Target, an AsnC family transcriptional regulator from Celeribacter persicus: MTQSTYIRRLERLRKTGIVKTIREEVDWRALGYAVEVSLRITLDKTEPRAFDEFIASAREVPEVISIGTFLGRVDARLLVIARNMADYQRIYRDKILTLPHMTDIEALMQVATIKDSQSVPL

Starting antibody Fv: VH: DVQLQESGPGLVKPSQSLSLTCTVTGYSITKIFPWNWIRQFPGNKLEWMGYIVNERVISYNPSLKSRISITRDTSKNQFFLQLNSVTTEDTATYYCAILRGSKDYWGQGTLVTVSA VL: DIVLTQSPTIMSVSPGEKVTLTCSASSSVRTSTLYWYQQKPGSSPKVWIYSTSNLASGVPARFSGSGSGTSYSLTISSMEAEDAASYFCLQLSDGINTFGGGTKLELK

Structure prediction before any mutation:
Amino acid sequence: MTQSTYIRRLERLRKTGIVKTIREEVDWRALGYAVEVSLRITLDKTEPRAFDEFIASAREVPEVISIGTFLGRVDARLLVIARNMADYQRIYRDKILTLPHMTDIEALMQVATIKDSQSVPL
Amino acid sequence: DVQLQESGPGLVKPSQSLSLTCTVTGYSITKIFPWNWIRQFPGNKLEWMGYIVNERVISYNPSLKSRISITRDTSKNQFFLQLNSVTTEDTATYYCAILRGSKDYWGQGTLVTVSA
Amino acid sequence: DIVLTQSPTIMSVSPGEKVTLTCSASSSVRTSTLYWYQQKPGSSPKVWIYSTSNLASGVPARFSGSGSGTSYSLTISSMEAEDAASYFCLQLSDGINTFGGGTKLELK
């Protein structure tokens, strides 16, 4: 596949909305981070300061490498990396459970990567 | 409408185990939060004893680590404190609590006296 | 292991006076995990200030909190009779919660 053909396929995928962005992704596993956890967060909806205070605090956690926000039952998603499960448990206890205004946390532990297509399908 | 209520024996003999139950209503104990035990000694000093989030995430005060166990029963919406080998120095009011943000919840406390 | 020291153990204050309660930590504590609790006799402790400076719901505006590192304070701009209580600081670090020894605030 030529480079120009690859670029044209990429642009078509962006125009259809299938691919919203192409970003270089850091291989955290190669850097020694063997654990990756997605946390789905529900915030206290009766506290008007909840969202801003939660986000400000979550941004200060180094092991949180991604923060997404949502409308619906789940208000935010945190992507947490750790070197191993003991390290994750320490991060969770010390840095995640202390975040303000959470009413629910759902943890999704990555067991295996079945497909990891960071490149654009062409 | 979240309520926590401590229950258990008010009197325990030295060298025995202290066992308390926290019954939670109005909120599911399966929520991923720290469910704490805290005690208050005569003279008002507070001591955090430990918490359970779930069976894989438990934290204990290092001063109690050899004697303490915190467990839960999700079918009854309860969590438990066990403190082994008690002495008269373990005489205190015991609270269960959720310690978070601008909204925490405490039980009303239960006095446990350790004496012969 | 972090130790929180509150001094004095008892403080007597006249109505209308400014009150400053202190909490000193043996090592640096994050402002996001520093709390203040109020307790009146016969009642369980109540969170009063969270994350160093945020007032819990229902706490009068005369209260404020500040600090960083090893030094934290709770301030009452003008003492009222209902403010007489015991006040405790709490920190959360490394999965361990630590209470200060408390200050009993009395009305003169």

The site centres on a target helix (Q89 to K95), the following loop (L97 to M102) and a strand (T103 to I105), with E53 nearby. Binder residues are marked VH or VL and numbered sequentially along each chain; unmarked residues are the target's. All structures and binding outcomes here are model predictions, not measurements. The baseline is the best design so far, initially the starting Fv.

Trial 1. What happens with VH K31→R, VH K103→S, VL R30→K and VL L92→H?

Result: The set is predicted to diminish binding. In the baseline, VH K31 and VH K103 form salt bridges with D104 and D44, VL R30 hydrogen-bonds to the D94 backbone, and VL L92 rests on T98. Serine cannot keep a salt bridge, but with no reliable pose the cause stays open.

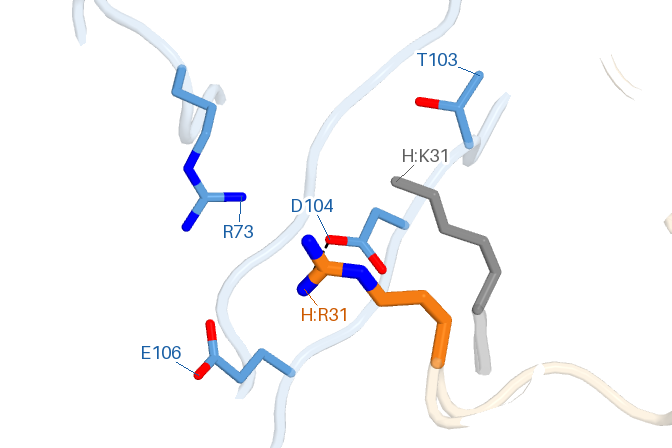
VH K31→R near target T103 and D104, with the old side chain gray, the new one orange and target residues blue. The close-ups each come from a single predicted structure, whose polar contacts are dashed; only those that persist from model to model count as bonds in the text.

Trial 2. How do VH Y27→R and VH Y51→F fare?

Result: This variant underperforms in silico. VH Y27 in CDR-H1 hydrogen-bonds to the T103 backbone, and VH Y51 in CDR-H2 lies against R93. Both changes remove a tyrosine hydroxyl, but the placement is too uncertain to show which matters.

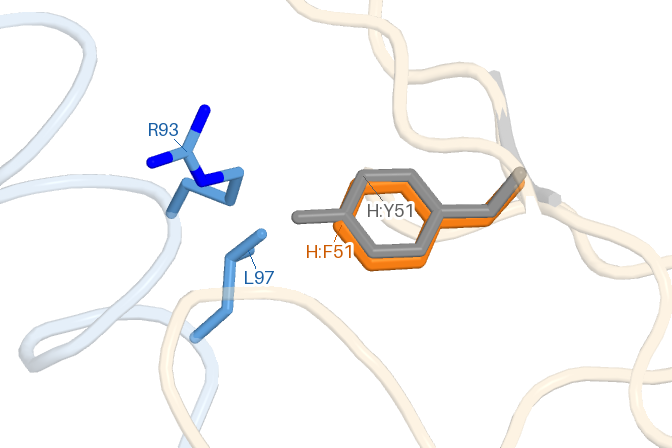
VH Y51→F beside target R93 and L97.

Trial 3. What follows from VH I32→M with VH V57→F?

Result: The pair is predicted to boost binding and enters the baseline. VH 32 trades packing on Y92 and I105 for a backbone hydrogen bond to Y92. VH 57 shifts from R93 to Q89 and Y92, where a broad ring may cover the helix better. VH F33 also gains I105, and VH S102 bonds to the H101 backbone.

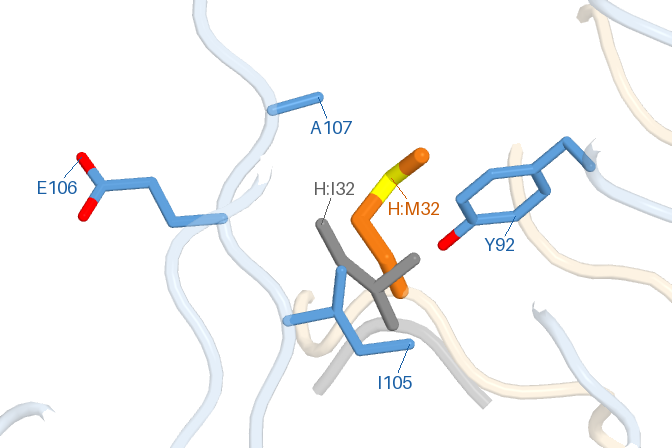
VH I32→M near target Y92 and I105.

Trial 4. What about VH S102→N and VL R30→N?

Result: This is a much poorer predicted binder. VH S102 in CDR-H3 hydrogen-bonds to H101, backbone included, while VL R30 in CDR-L1 reaches the D94 backbone. Asparagine may have the wrong reach for either job, though no dependable pose confirms this.

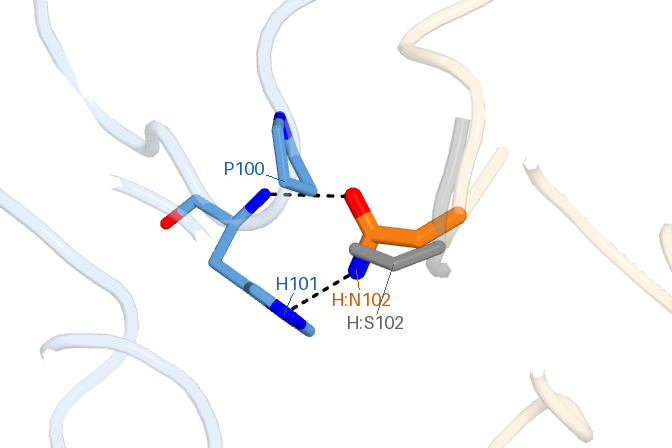
VH S102→N beside target P100 and H101.

Trial 5. Where do VH R56→Y, VH F57→W, VL R30→G and VL Y35→Q lead?

Result: Predicted binding falls sharply. VH R56 and VL Y35 only graze Q89 and T98. Tryptophan might crowd Q89 and Y92, where VH F57 fits, and glycine removes the VL R30 side chain. The variant cannot be placed reliably, so these remain guesses.

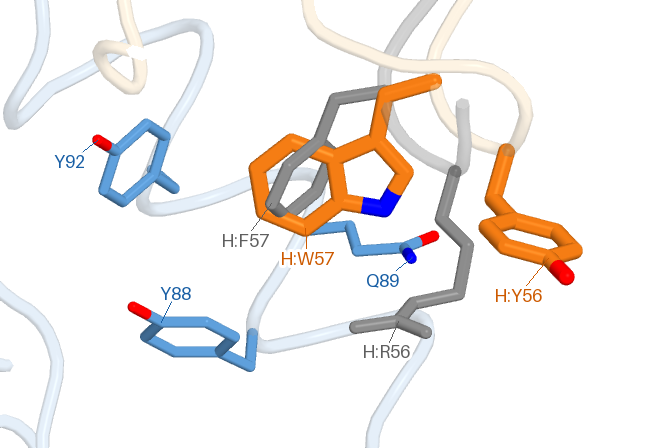
VH F57→W and VH R56→Y near target Y88, Q89 and Y92.

Trial 6. What is the effect of VH R100→L, VL Y50→L, VL S57→H and VL L92→Q?

Result: The variant underperforms badly in silico. VH R100 and VL S57 make only glancing contacts, but framework residue VL Y50 packs against and hydrogen-bonds to both E53 and H101. Leucine cannot make those side-chain bonds, and glutamine puts a polar group where VL L92 meets T98. No trustworthy pose separates the effects.

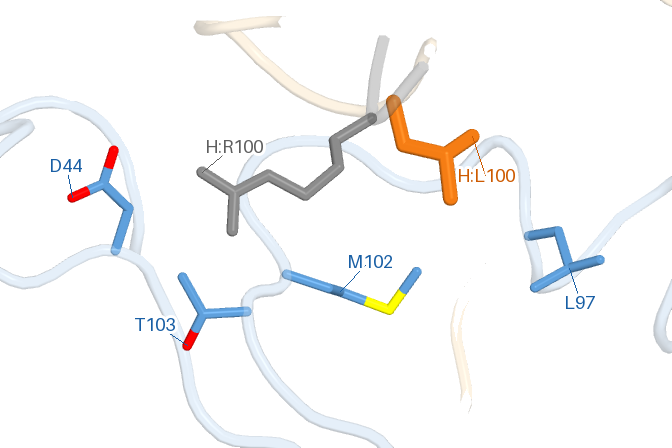
VH R100→L, overlaid on the baseline pose, near target L97, M102 and T103.

Trial 7. How do VL Y50→F and VL L92→F compare with the baseline?

Result: They make a poorer predicted binder. Phenylalanine keeps the VL Y50 ring but lacks a hydroxyl for E53 and H101, while a ring at VL 92 may be too bulky beside T98. The pose is unresolved, and either could be responsible.

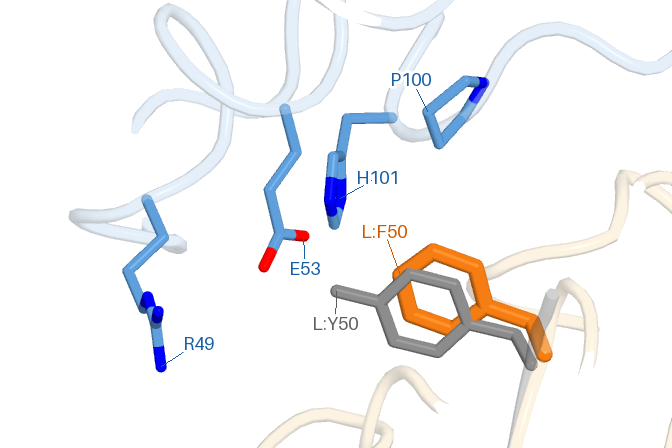
VL Y50→F near target E53, P100 and H101.

Trial 8. What does VL L92→I do alone?

Result: Predicted binding is essentially unchanged, and the baseline stays. Isoleucine packs on T98 as leucine does, so this CDR-L3 position seems to accept either aliphatic shape.

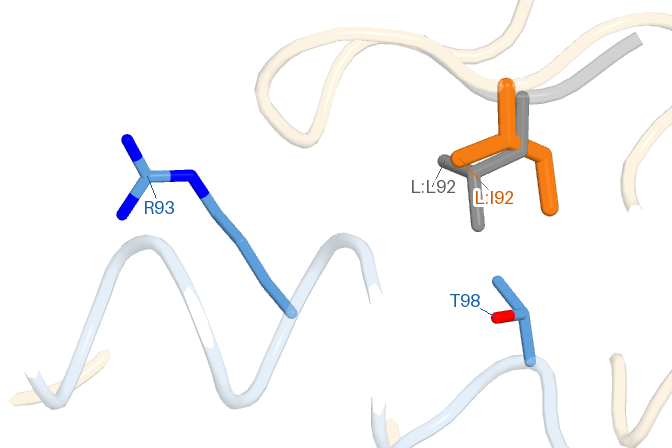
VL L92→I beside target R93 and T98.

Trial 9. What if VL L92→I comes with VH L99→F, VL S93→H and VL N97→E?

Result: The combination outperforms in silico and becomes the baseline. VL E97 forms a salt bridge with R93, where asparagine had no steady contact. VL 92 moves from T98 to R93 and D94, VH F99 newly brushes R93, and VL 93 still only skims D94. Charge pairing is a plausible contributor, but it is not tested alone.

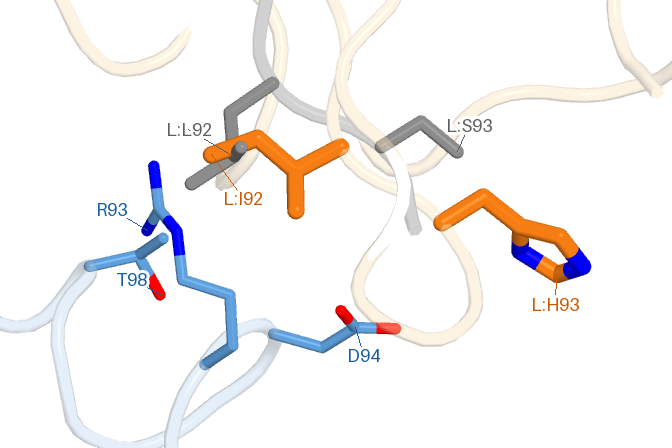
VL L92→I and VL S93→H near target R93, D94 and T98.

Trial 10. What comes of VH M32→V and VL H93→Y?

Result: The pair is predicted to diminish binding greatly. Valine packs on Y92 and I105, as the original isoleucine did, and loses the backbone bond to Y92. VL 93 remains marginal. Elsewhere, VH R56 loses its bond to Q89 and VH S102 its hold on P100 and the H101 backbone, although VH R100 gains a bond to H101. A β-branched residue at VH 32 may seat the loops less well.

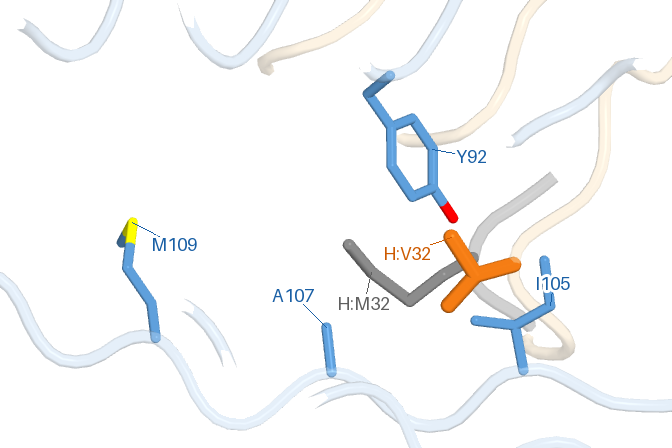
VH M32→V near target Y92 and I105.

Trial 11. How do VH F57→M, VH F99→L, VH G101→P and VH S102→T perform?

Result: They roughly tie in silico and are not kept. Methionine covers Q89 and Y92 and adds R93, while VH 99 loses its light touch on R93. Proline exchanges glycine's backbone bond with L97 for packing on L99 and P100, and threonine still hydrogen-bonds to H101. Gains and losses may cancel.

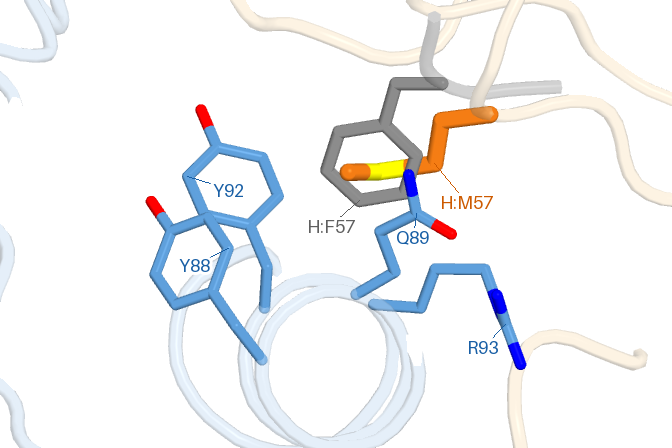
VH F57→M beside target Q89, Y92 and R93.

Trial 12. And VH F57→P with VH G101→N?

Result: A far poorer predicted binder emerges, with no credible pose. Proline probably cannot cover Q89 and Y92 as phenylalanine or methionine does. Asparagine may fit poorly by L97, where the compact glycine and proline are accommodated.

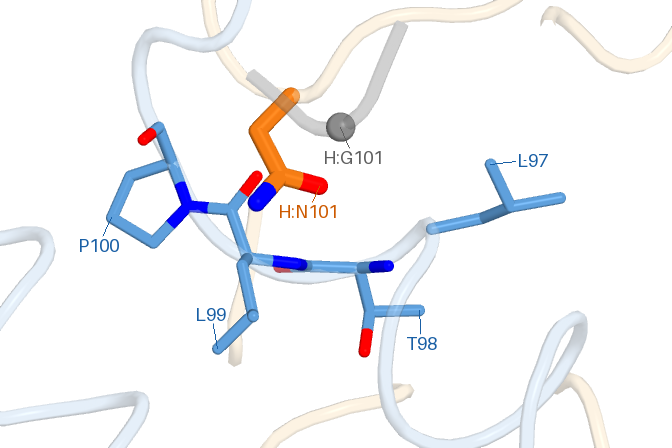
VH G101→N, overlaid on the baseline pose, near target L97, L99 and P100.

Trial 13. What do VL R30→I and VL Y35→D do?

Result: They underperform heavily in silico. Isoleucine cannot reproduce arginine's hydrogen bond to the D94 backbone, and aspartate puts a charge where VL Y35 brushes T98. Without a reliable pose, neither can be singled out.

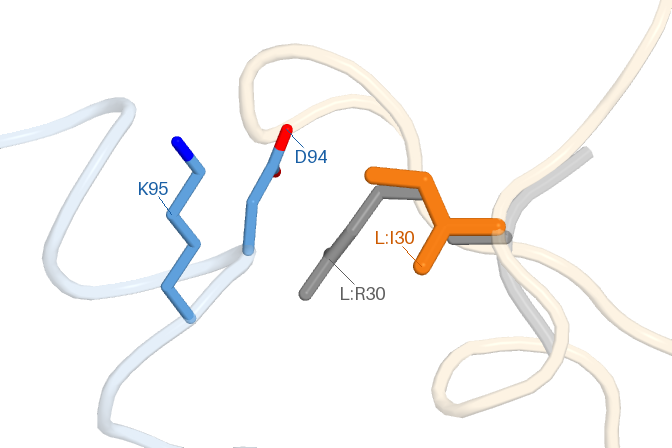
VL R30→I, overlaid on the baseline pose, near target D94 and K95.

Trial 14. What is the effect of VL G95→M?

Result: This change is predicted to boost binding greatly and joins the baseline. The backbone bond to D94 survives, and methionine adds packing on Q89, R90 and R93. Its flexible, nonpolar chain probably suits the hydrocarbon stems of those long polar residues. The gain comes even though VL R30 loses its bond to D94.

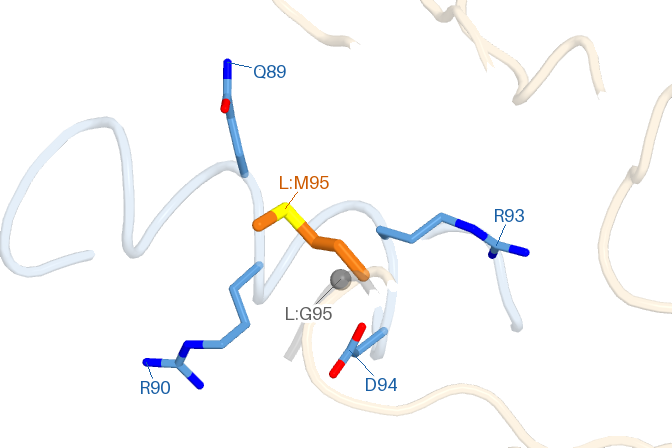
VL G95→M beside target Q89, R90, R93 and D94.

Trial 15. How does VL A56→L fare?

Result: It is about an equal predicted binder, so the baseline stands. Alanine has no steady contact and leucine merely grazes R49, suggesting that this CDR-L2 position is too peripheral to matter much.

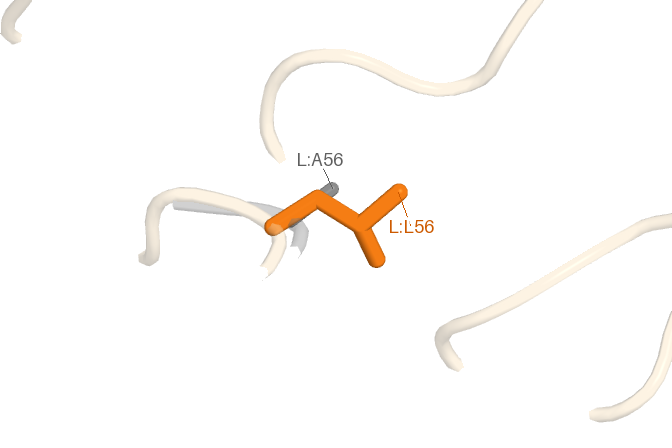
VL A56→L, with no target residue close enough to draw.

Trial 16. What happens with VL R30→Y?

Result: Tyrosine is predicted to diminish binding steeply. Arginine now sits near the like-charged K95, whereas tyrosine removes that pairing and packs on D94. These contacts do not explain the loss.

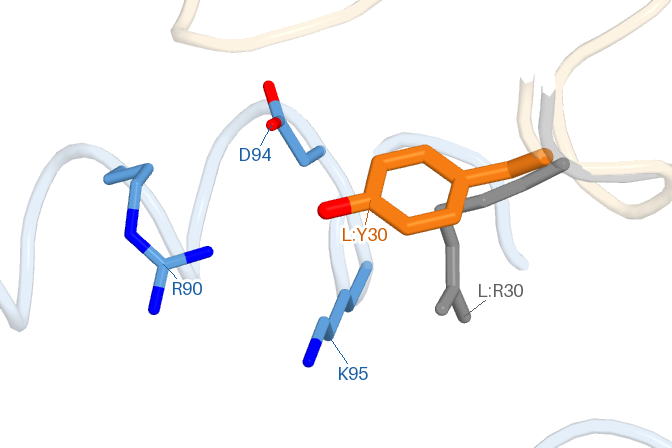
VL R30→Y near target R90, D94 and K95.

The best design comes from trial 14 and is a far better predicted binder than the start, with a confidently modelled interface. It carries VH I32→M, VH V57→F, VH L99→F, VL L92→I, VL S93→H, VL G95→M and VL N97→E.

Final Fv: VH: DVQLQESGPGLVKPSQSLSLTCTVTGYSITKMFPWNWIRQFPGNKLEWMGYIVNERFISYNPSLKSRISITRDTSKNQFFLQLNSVTTEDTATYYCAIFRGSKDYWGQGTLVTVSA VL: DIVLTQSPTIMSVSPGEKVTLTCSASSSVRTSTLYWYQQKPGSSPKVWIYSTSNLASGVPARFSGSGSGTSYSLTISSMEAEDAASYFCLQIHDMIETFGGGTKLELK

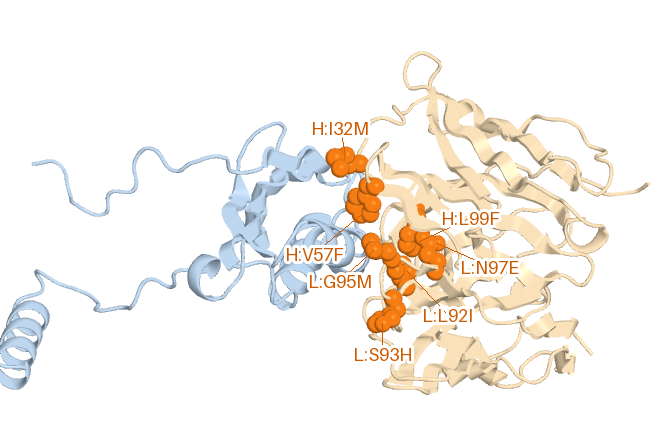
The final complex, with the target pale blue, the binder pale orange and side chains that differ from the start as orange spheres.

The predictions favor covering the target helix with nonpolar side chains. Methionine at VL 95, against Q89, R90 and R93, is the only gain traced to a single change. Evidence from combined changes supports phenylalanine or methionine at VH 57, methionine at VH 32, and glutamate at VL 97 to pair with R93. VL 92 accepts leucine or isoleucine.

Along the target's loop and strand, the favored design keeps aromatic VH F33 across L97 and M102 to I105, VH Y27 bonded to T103, and positive VH K31 opposite D104. Hydroxyls recur around H101, from VL Y50, which also reaches E53, and from serine or threonine at VH 102.

The predictions argue against replacing VL R30: every variant that does so underperforms, although only tyrosine is tested alone. More tentatively, they discourage valine at VH 32, proline or tryptophan at VH 57, asparagine at VH 101 or VH 102, polar or aromatic residues at VL 92, and giving up the tyrosine at VL 35 or VL 50.